# Reading a nanobody interface with ribosomal protein eL33

The target, large ribosomal subunit protein eL33 from Candidatus Parvarchaeota: MAKIVSYKRGRKTQKMNQAIASIEKVSNREEAGKYIGKRVEIAFSKTSIKGVVVKPHGNRGKVVIRFRRGLPGQAMNREIKLD

The starting nanobody: QVQLVESGGGLVQAGGSLRLSCAASGNLSNFHIWGWYRQTPGSQRELVATIRIDKGKPAGNTNYVDSVKGRFTISGDNAKNTVYLQMSSLKPEDTAVYYCNLYDFPDKDDGFYDYWGQGTQVTVSS

Computed backbone of the complex, before any changes:
């Protein structure tokens, strides 16, 4: 299980299509690296947005996820499905 | 548009080796992630190996599912826009359709594109 813990803004627009996420039972950078390339999906009431884990973030097991589209403003702490 | 074509699958006896290749048509961005997945009938696709490529940096970062560590090696050839999966010490449980996957991250876009190959059958007999 993964959850969004903060957003990152896209360079060209004000859309936030990158996020930092925590992953259950993942607490260090080496473990986080095993998720590079894993597909993710975050669901909202009428849509879902696909993304991919692109790199570790920091040394505490967080990852950067890049989404296909900008995230809506209410994605904080929302559960992310890992493939 | 990028298209992926896998090759190198086939029938091999347990303990043998195969090398899978996947070539991309078109230009790839500086940052992209190759993946190999496999699937048996009735199951979901399983991620087998990934390599994260960032052109202008040393060798890419690789990751493997535990069941193939030490036996499979993923590698890339940026000049040919090709990824390889060297499979050694093959076991019957490695029998599956293997799919090449590519995530491409254009510098000018905030998103990404994903592409899948058609799959290549690997059959490992006992």
């Amino acid at each position: 299980m993964a959850k969004i813990v903060s957003y990152k803004r896209g360079r060209k627009t004000q859309k936030m299509n990158q996020a930092i996420a925590s992953i259950e039972k993942v607490s260090n950078r080496e473990e986080a690296g095993k998720y590079i390339g894993k597909r993710v999906e975050i669901a909202f009431s009428k849509t879902s947005i696909k993304g991919v884990v692109v790199k570790p973030h920091g040394n505490r097991g967080k990852v950067v996820i890049r989404f296909r589209r900008g995230l809506p403003g209410q994605a904080m702490n929302r559960e992310i499905k890992l493939d | 548009q990028v298209q992926l074509v896998e090759s190198g699958g086939g029938l091999v006896q347990a303990g043998g080796s195969l090398r899978l290749s996947c070539a991309a048509s078109g230009n790839l961005s500086n940052f992209h992630i190759w993946g190999w997945y496999r699937q048996t009938p009735g199951s979901q696709r399983e991620l087998v190996a990934t390599i994260r490529i960032d052109k202008g940096k040393p060798a890419g970062n690789t990751n493997y599912v535990d069941s193939v560590k030490g036996r499979f090696t993923i590698s890339g050839d940026n000049a040919k826009n090709t990824v390889y999966l060297q499979m050694s010490s093959l076991k019957p449980e490695d029998t599956a359709v293997y799919y090449c996957n590519l995530y491409d991250f254009p510098d000018k876009d905030d998103g990404f594109y994903d592409y899948w190959g058609q799959g290549t059958q690997v059959t490992v007999s006992s």

The site on the target takes in helical G33 and K34, the strand segments G37–R39, K50–K55 and R66–F67, and loop residues N17, I36 and R68. It mixes positively charged side chains with nonpolar ones such as V52 and V54. The binder meets it with all three CDR loops and part of its framework.

All complexes here are computer models, and every binding outcome is a prediction drawn from them. Numbering is sequential along each chain and follows no antibody scheme. Each candidate makes replacements in the binder and is compared with the reference, the best design up to that point.

## Candidate 1

In CDR3, K108 has no steady contact, while F112 lies against target K50–V52 and R66–R68. What do K108->R and F112->V do?

Predicted binding is greatly reduced, and the complex cannot be modeled reliably. The likelier cause is valine, which is too small to cover the ring's broad footprint.

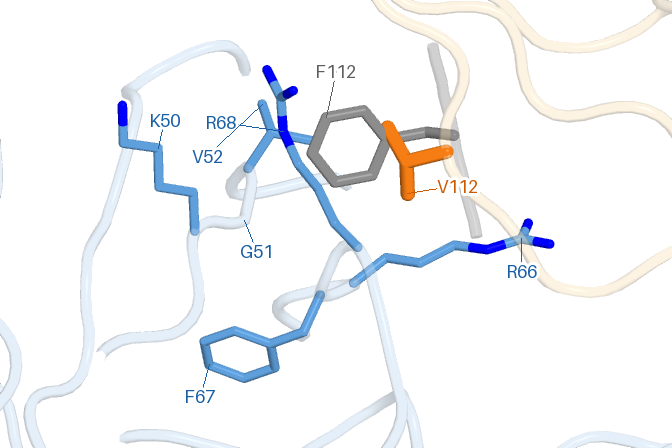
F112->V near target K50–V52 and R66–R68, with the old side chain gray, the new one orange and target residues blue. In every panel, a dashed line is a polar contact in that particular model; the text counts only contacts that most of the models share.

## Candidate 2

CDR3's Y103 rests on target R39 and V52, and G111 hydrogen-bonds through its backbone to target R66. How do Y103->F and G111->Y fare?

The pair is expected to enhance affinity and becomes the reference. F103 keeps the same partners, and Y111 leans on target R68. Target R39 gains a salt bridge from binder D114 and a hydrogen bond from binder Y37, which leaves target G37. Better pairing of R39 may explain the gain.

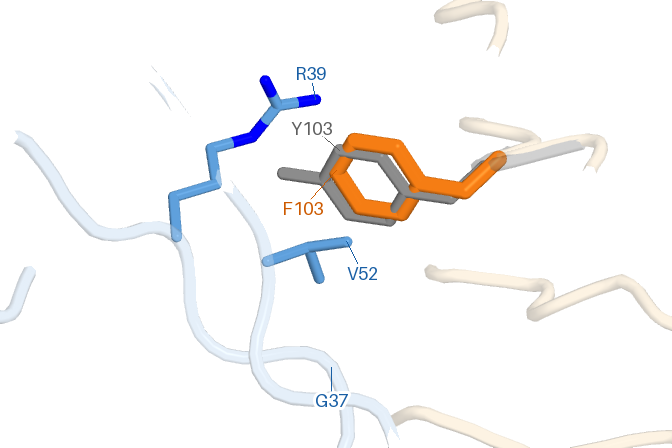
Y103->F beside target G37, R39 and V52.

## Candidate 3

In CDR3, F105 covers target V52, V54 and R66, and Y111 touches target R68. What follows from F105->M and Y111->L?

The calculation strongly disfavors them. M105 holds only V54, L111 just grazes R66, and binder F31 and R52 lose their contacts with V54. Flexible, nonaromatic chains probably cover this surface less well than flat rings.

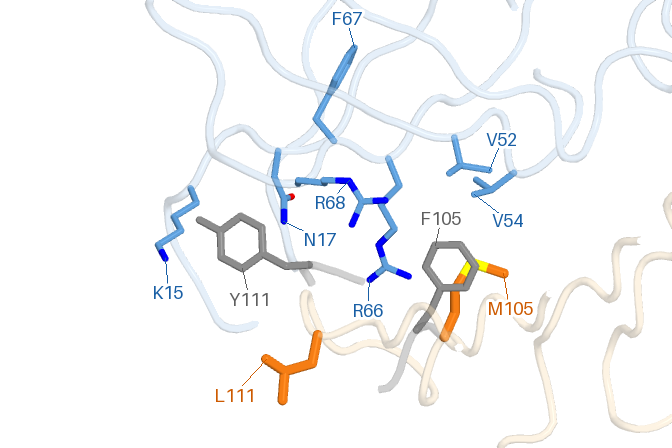
F105->M and Y111->L among target N17, V52, V54 and R66–R68.

## Candidate 4

Binder F103 and F105 share target V52, and CDR3's D114 pairs with target R39. What happens with F103->M, F105->V and D114->G?

This candidate ranks far worse, with no dependable binding arrangement. Two rings and a complementary charge vanish together, so their separate costs are unknown.

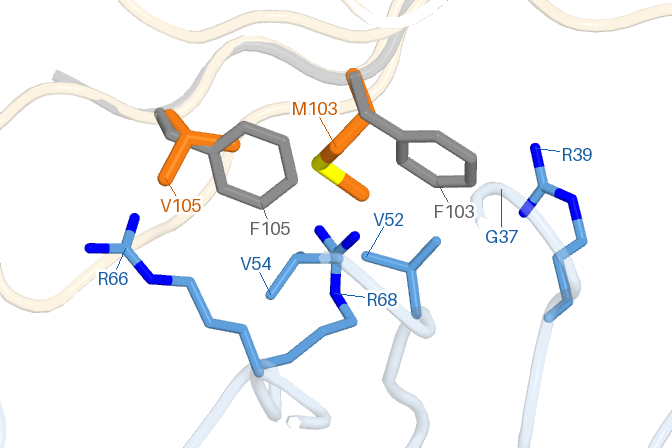
F103->M and F105->V, overlaid on the reference pose, near target R39, V52, V54 and R66.

## Candidate 5

CDR2's R52 touches target I36 and hydrogen-bonds to the backbone of target V54, while CDR3's D107 forms a salt bridge with target R11. What is the effect of R52->Y and D107->A?

Predicted binding is reduced. Y52 keeps I36 but misses the hydrogen bond, and A107 has no lasting partner. Either lost polar contact could be responsible.

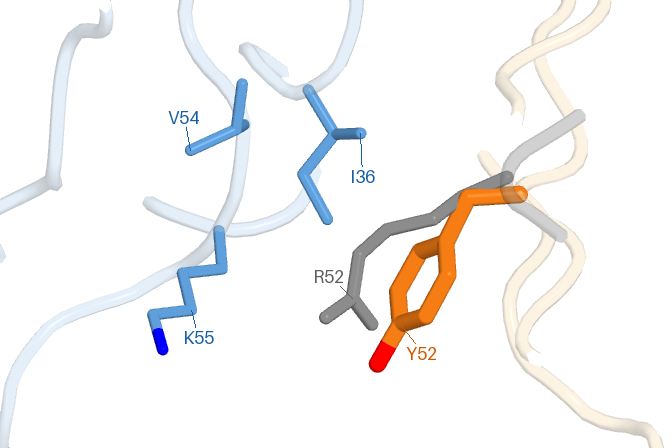
R52->Y beside target I36, V54 and K55.

## Candidate 6

Binder F103 lies on target R39 and V52, and F105 on target V52, V54 and R66. Where do F103->Y and F105->Q leave the design?

They are expected to reduce affinity sharply, and the binder's placement becomes uncertain. The starting design accommodates Y103, so suspicion falls mainly on polar glutamine, a poor match for two valines.

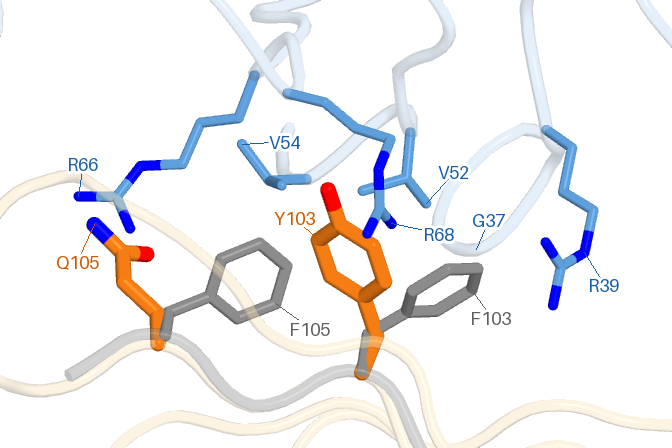
F103->Y and F105->Q, overlaid on the reference pose, near target R39, V52, V54 and R66.

## Candidate 7

CDR3's D110 makes hydrogen bonds along target R11–T13 and to N17, and Y111 rests on target R68. What comes of D110->P and Y111->G?

Predicted binding is improved, and both replacements carry forward. P110 gives up R11–T13 but sits against N17, with backbone hydrogen bonds to N17 and R66. The backbones of binder G111 and P106 also bond to R66. Rigid proline beside adaptable glycine may shape the loop to fit that arginine.

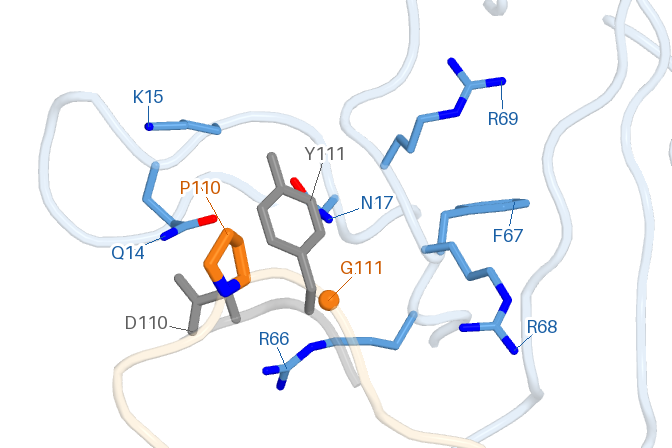
D110->P and Y111->G near target K15, N17 and R66–R68.

## Candidate 8

Binder R52 now touches only target I36, CDR3's N101 hydrogen-bonds to target R39, and F103 meets R39 and V52. How do R52->Q, N101->T and F103->L compare?

Predicted binding is essentially unchanged, so the reference stays. Q52 keeps I36, T101 keeps the hydrogen bond, and L103 retains its partners while adding target G37. Binder F31 and I33 lose target V54, but each replacement appears to preserve its predecessor's role.

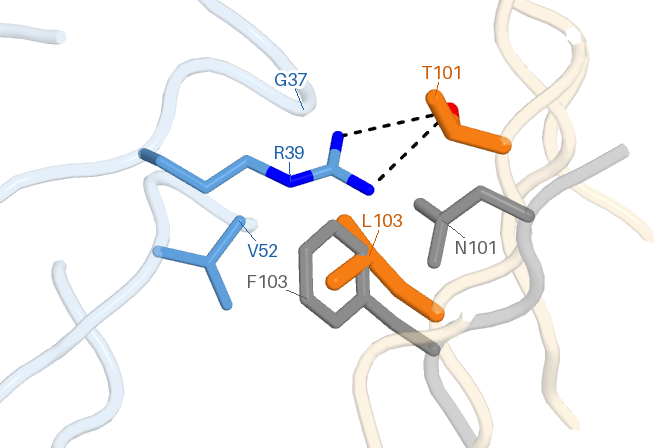
F103->L and N101->T beside target G37, R39 and V52.

## Candidate 9

CDR2's T50 hydrogen-bonds to the backbone of target I36, and the G111 backbone bonds to target R66. What do T50->S and G111->S bring?

The candidate ranks worse. S50 keeps its bond, but S111 turns to the backbone of target R68. The bonds from binder P106 to R66 and from N101 to R39 disappear, suggesting an unhelpful shift in CDR3.

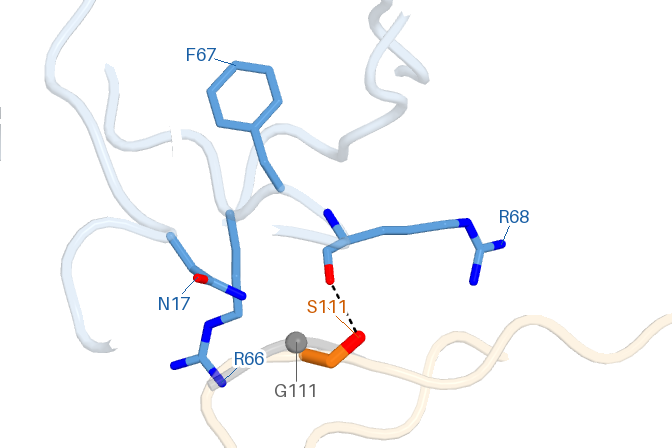
G111->S near target N17 and R66–R68.

## Candidate 10

Binder F105 spans target V52, V54 and R66, while F112 covers target G51, V52 and R66–R68. What results from F105->Y and F112->I?

The pair is heavily disfavored by the calculation. Both positions lose V52, and I112 also loses G51. Isoleucine probably lacks the reach of a ring, and the added hydroxyl may displace Y105.

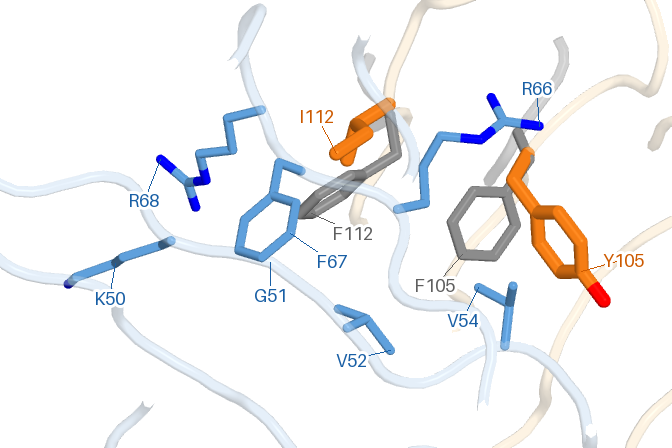
F105->Y and F112->I against target G51, V52, V54 and R66–R68.

## Candidate 11

Binder N101 hydrogen-bonds to target R39, and D114 forms salt bridges with target R39 and R68. How does the interface respond to N101->W and D114->W?

Predicted binding falls steeply. W101 touches target G37 and W114 lies against R39, but those polar links are gone, as is binder T50's bond to I36. Added bulk seems a poor substitute for pairing with the arginines.

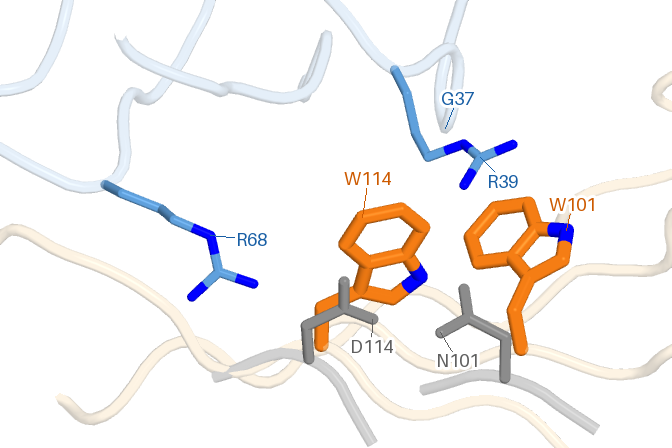
N101->W and D114->W near target G37, R39 and R68.

## Candidate 12

CDR1's I33 touches target G37 and V54, T50 bonds to target I36, and G111 bonds to target R66. What happens under I33->V, T50->I and G111->E?

The set ranks far worse and yields no trustworthy complex. Isoleucine lacks threonine's hydroxyl and glutamate may crowd the loop, but no single cause can be separated out.

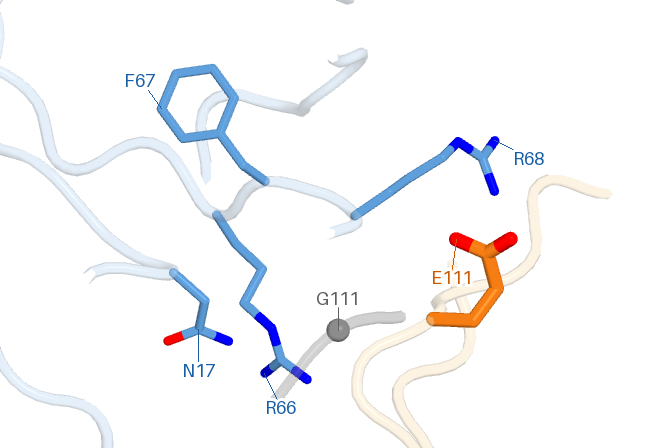
G111->E near target N17 and R66–R68.

## Candidate 13

CDR1's F31 touches target V54, the backbone of CDR3's D109 bonds to target R66, and F112 covers target G51, V52 and R66–R68. How do F31->L, D109->Y and F112->Y fare?

They are favored by the calculation and form the new reference. Y109 and Y112 keep their predecessors' contacts, while L31 only brushes V54. Binder I33 loses V54 and P106 loses its bond to R66, so the contacts do not explain the gain.

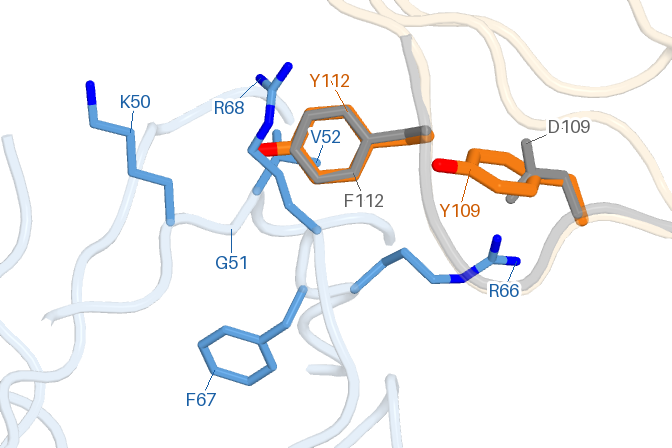
D109->Y and F112->Y near target G51, V52 and R66–R68.

## Candidate 14

Binder F103 rests on target R39 and V52, next to F105 on V52, V54 and R66. What follows from F103->Y and F105->A?

A large drop in affinity is expected. A105 scarcely reaches R66, and Y103 leaves R39 for V52 and V54, as though filling the vacated space. Binder Y37 also loses its bond to R39.

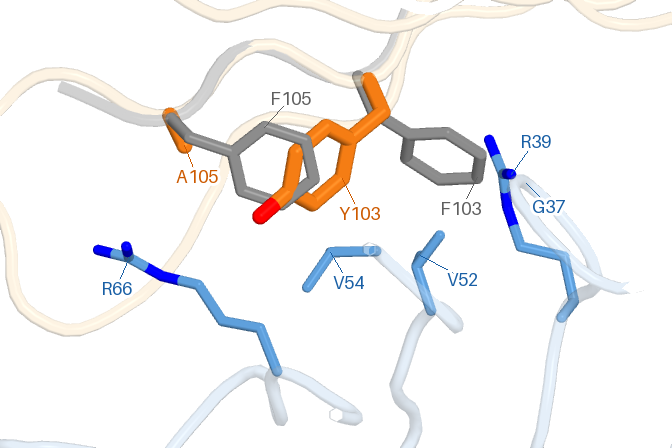
F103->Y and F105->A beside target R39, V52, V54 and R66.

## Candidate 15

Binder F103 contacts target R39 and V52, and Y112 spans target G51, V52 and R66–R68. What is the effect of F103->Y and Y112->T?

Predicted binding is much reduced. Y103 keeps its partners and adds a hydrogen bond to R39, but T112 touches only R66. Losing the broad coverage at 112 probably outweighs the new bond.

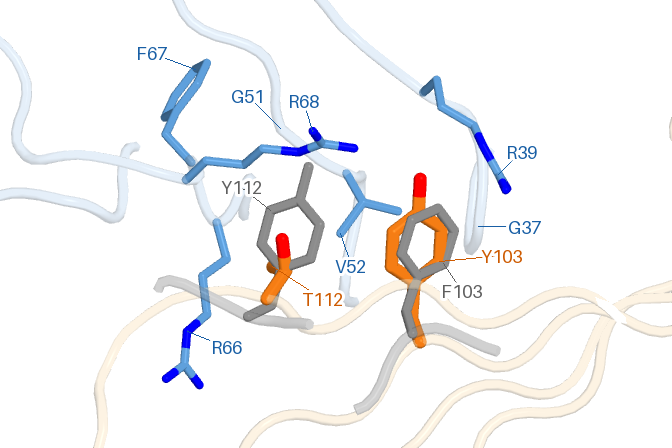
F103->Y and Y112->T near target R39, G51, V52 and R66–R68.

## Candidate 16

In this reference, binder R52 touches target I36 and bonds to the V54 backbone, while Y112 lies across target G51, V52 and R66–R68. What do R52->Y and Y112->F do?

The calculation disfavors the pair. F112 keeps the same partners, whereas Y52 touches I36 and V54 without the hydrogen bond. That loss echoes candidate 5, although the missing hydroxyl at 112 may also matter.

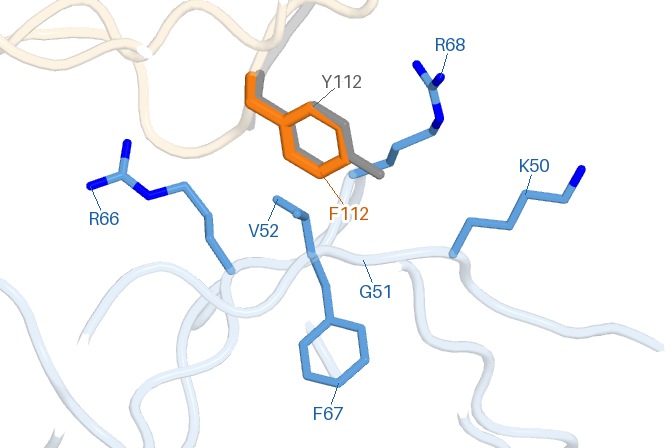
Y112->F against target K50–V52 and R66–R68.

## Candidate 17

Binder P110 meets target N17 and R66, and D114 pairs with target R39 and R68. Where do P110->V and D114->N lead?

The candidate ranks far worse, and the model settles on no convincing arrangement. Valine relaxes proline's backbone constraint, and asparagine keeps aspartate's shape without its charge. Either could undermine CDR3's fit.

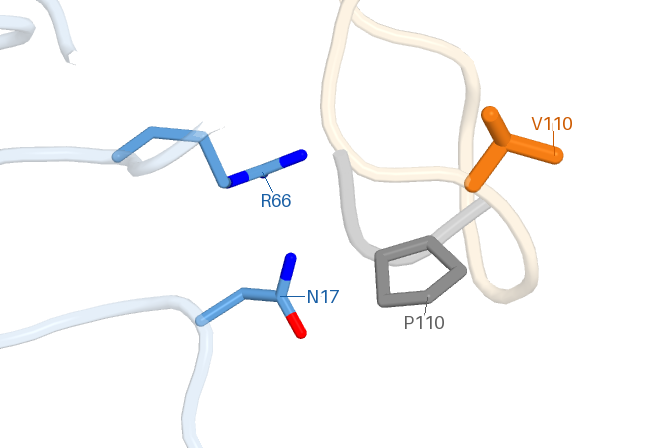
P110->V, overlaid on the reference pose, near target N17 and R66.

## Candidate 18

Binder R52 contacts target I36 and V54, and Y112 lies against a patch that includes target R66 and R68. What comes of R52->K and Y112->R?

They are expected to reduce affinity greatly, leaving the binding geometry unresolved. R112 would put positive charge beside two arginines, and K52 may not reproduce the hydrogen bond to V54.

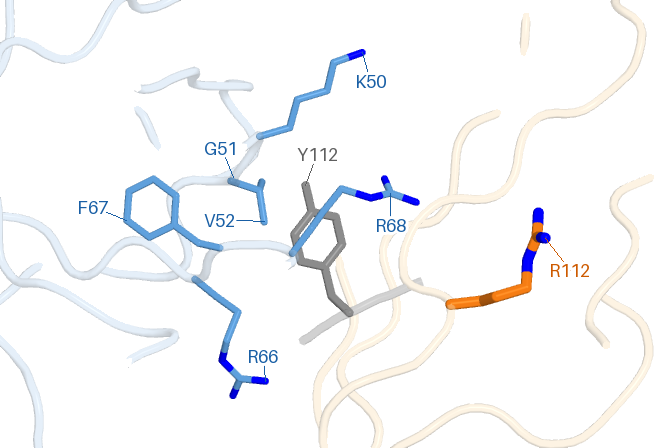
Y112->R, overlaid on the reference pose, near target K50–V52 and R66–R68.

## Candidate 19

Binder T50 bonds to the backbone of target I36, and Y112 covers target G51, V52 and R66–R68. How do T50->M and Y112->E compare?

The calculation strongly disfavors them and offers no reliable complex. Glutamate complements the nearby arginines but probably cannot replace a ring over G51 and V52. Methionine also removes the hydroxyl at 50.

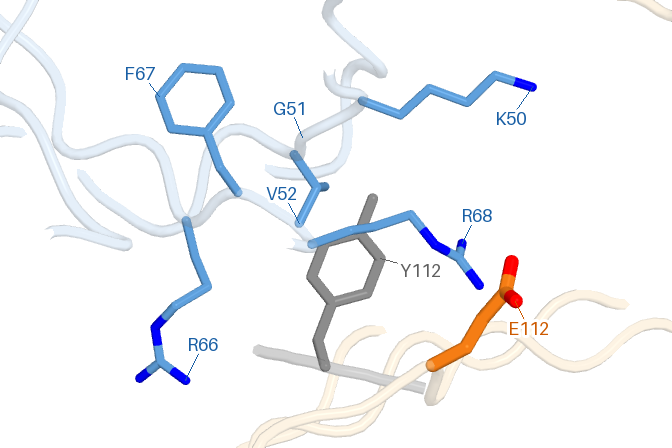
Y112->E, overlaid on the reference pose, near target K50–V52 and R66–R68.

## What this target wants

The best design is candidate 13, which carries F31->L, Y103->F, D109->Y, D110->P and F112->Y. It ranks far better than the start, and its interface is predicted with confidence.

Its sequence: QVQLVESGGGLVQAGGSLRLSCAASGNLSNLHIWGWYRQTPGSQRELVATIRIDKGKPAGNTNYVDSVKGRFTISGDNAKNTVYLQMSSLKPEDTAVYYCNLFDFPDKYPGYYDYWGQGTQVTVSS

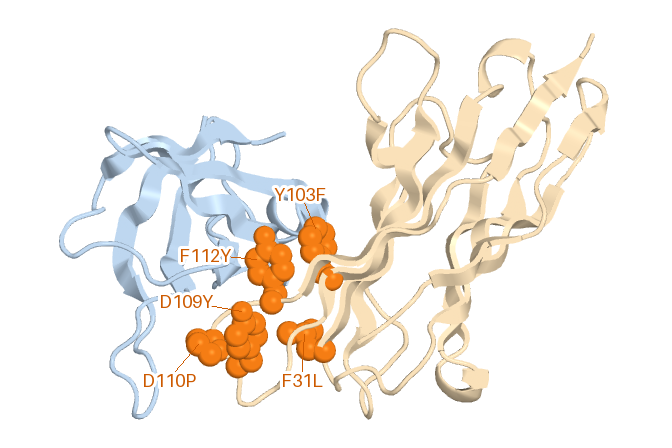
The final complex, with the target pale blue, the binder pale orange and side chains that differ from the start as orange spheres.

Every candidate combines replacements, so preferences at single positions are inferences. Above all, the predictions favor aromatic coverage around target V52: phenylalanine at binder 105, and tyrosine or phenylalanine at 112. Binder 103 appears more tolerant, with phenylalanine, tyrosine and leucine all able to span target R39 and V52.

The predictions also favor partners for the target's arginines. Binder D114 supplies a negative charge for R39 and R68, while Y37 and a small polar residue at 101 hydrogen-bond to R39. The backbone of binder 109–111 engages target R66, with proline followed by glycine as the preferred pairing at 110 and 111. In CDR2, the best models use the T50 hydroxyl and the R52 side chain to bond to the target backbone at I36 and V54.

The calculations argue against replacing F105, putting a nonaromatic residue at 112, or removing the charge at 114. Nonpolar residues at 50 and tyrosine at 52 likewise appear only in candidates with weaker predicted binding.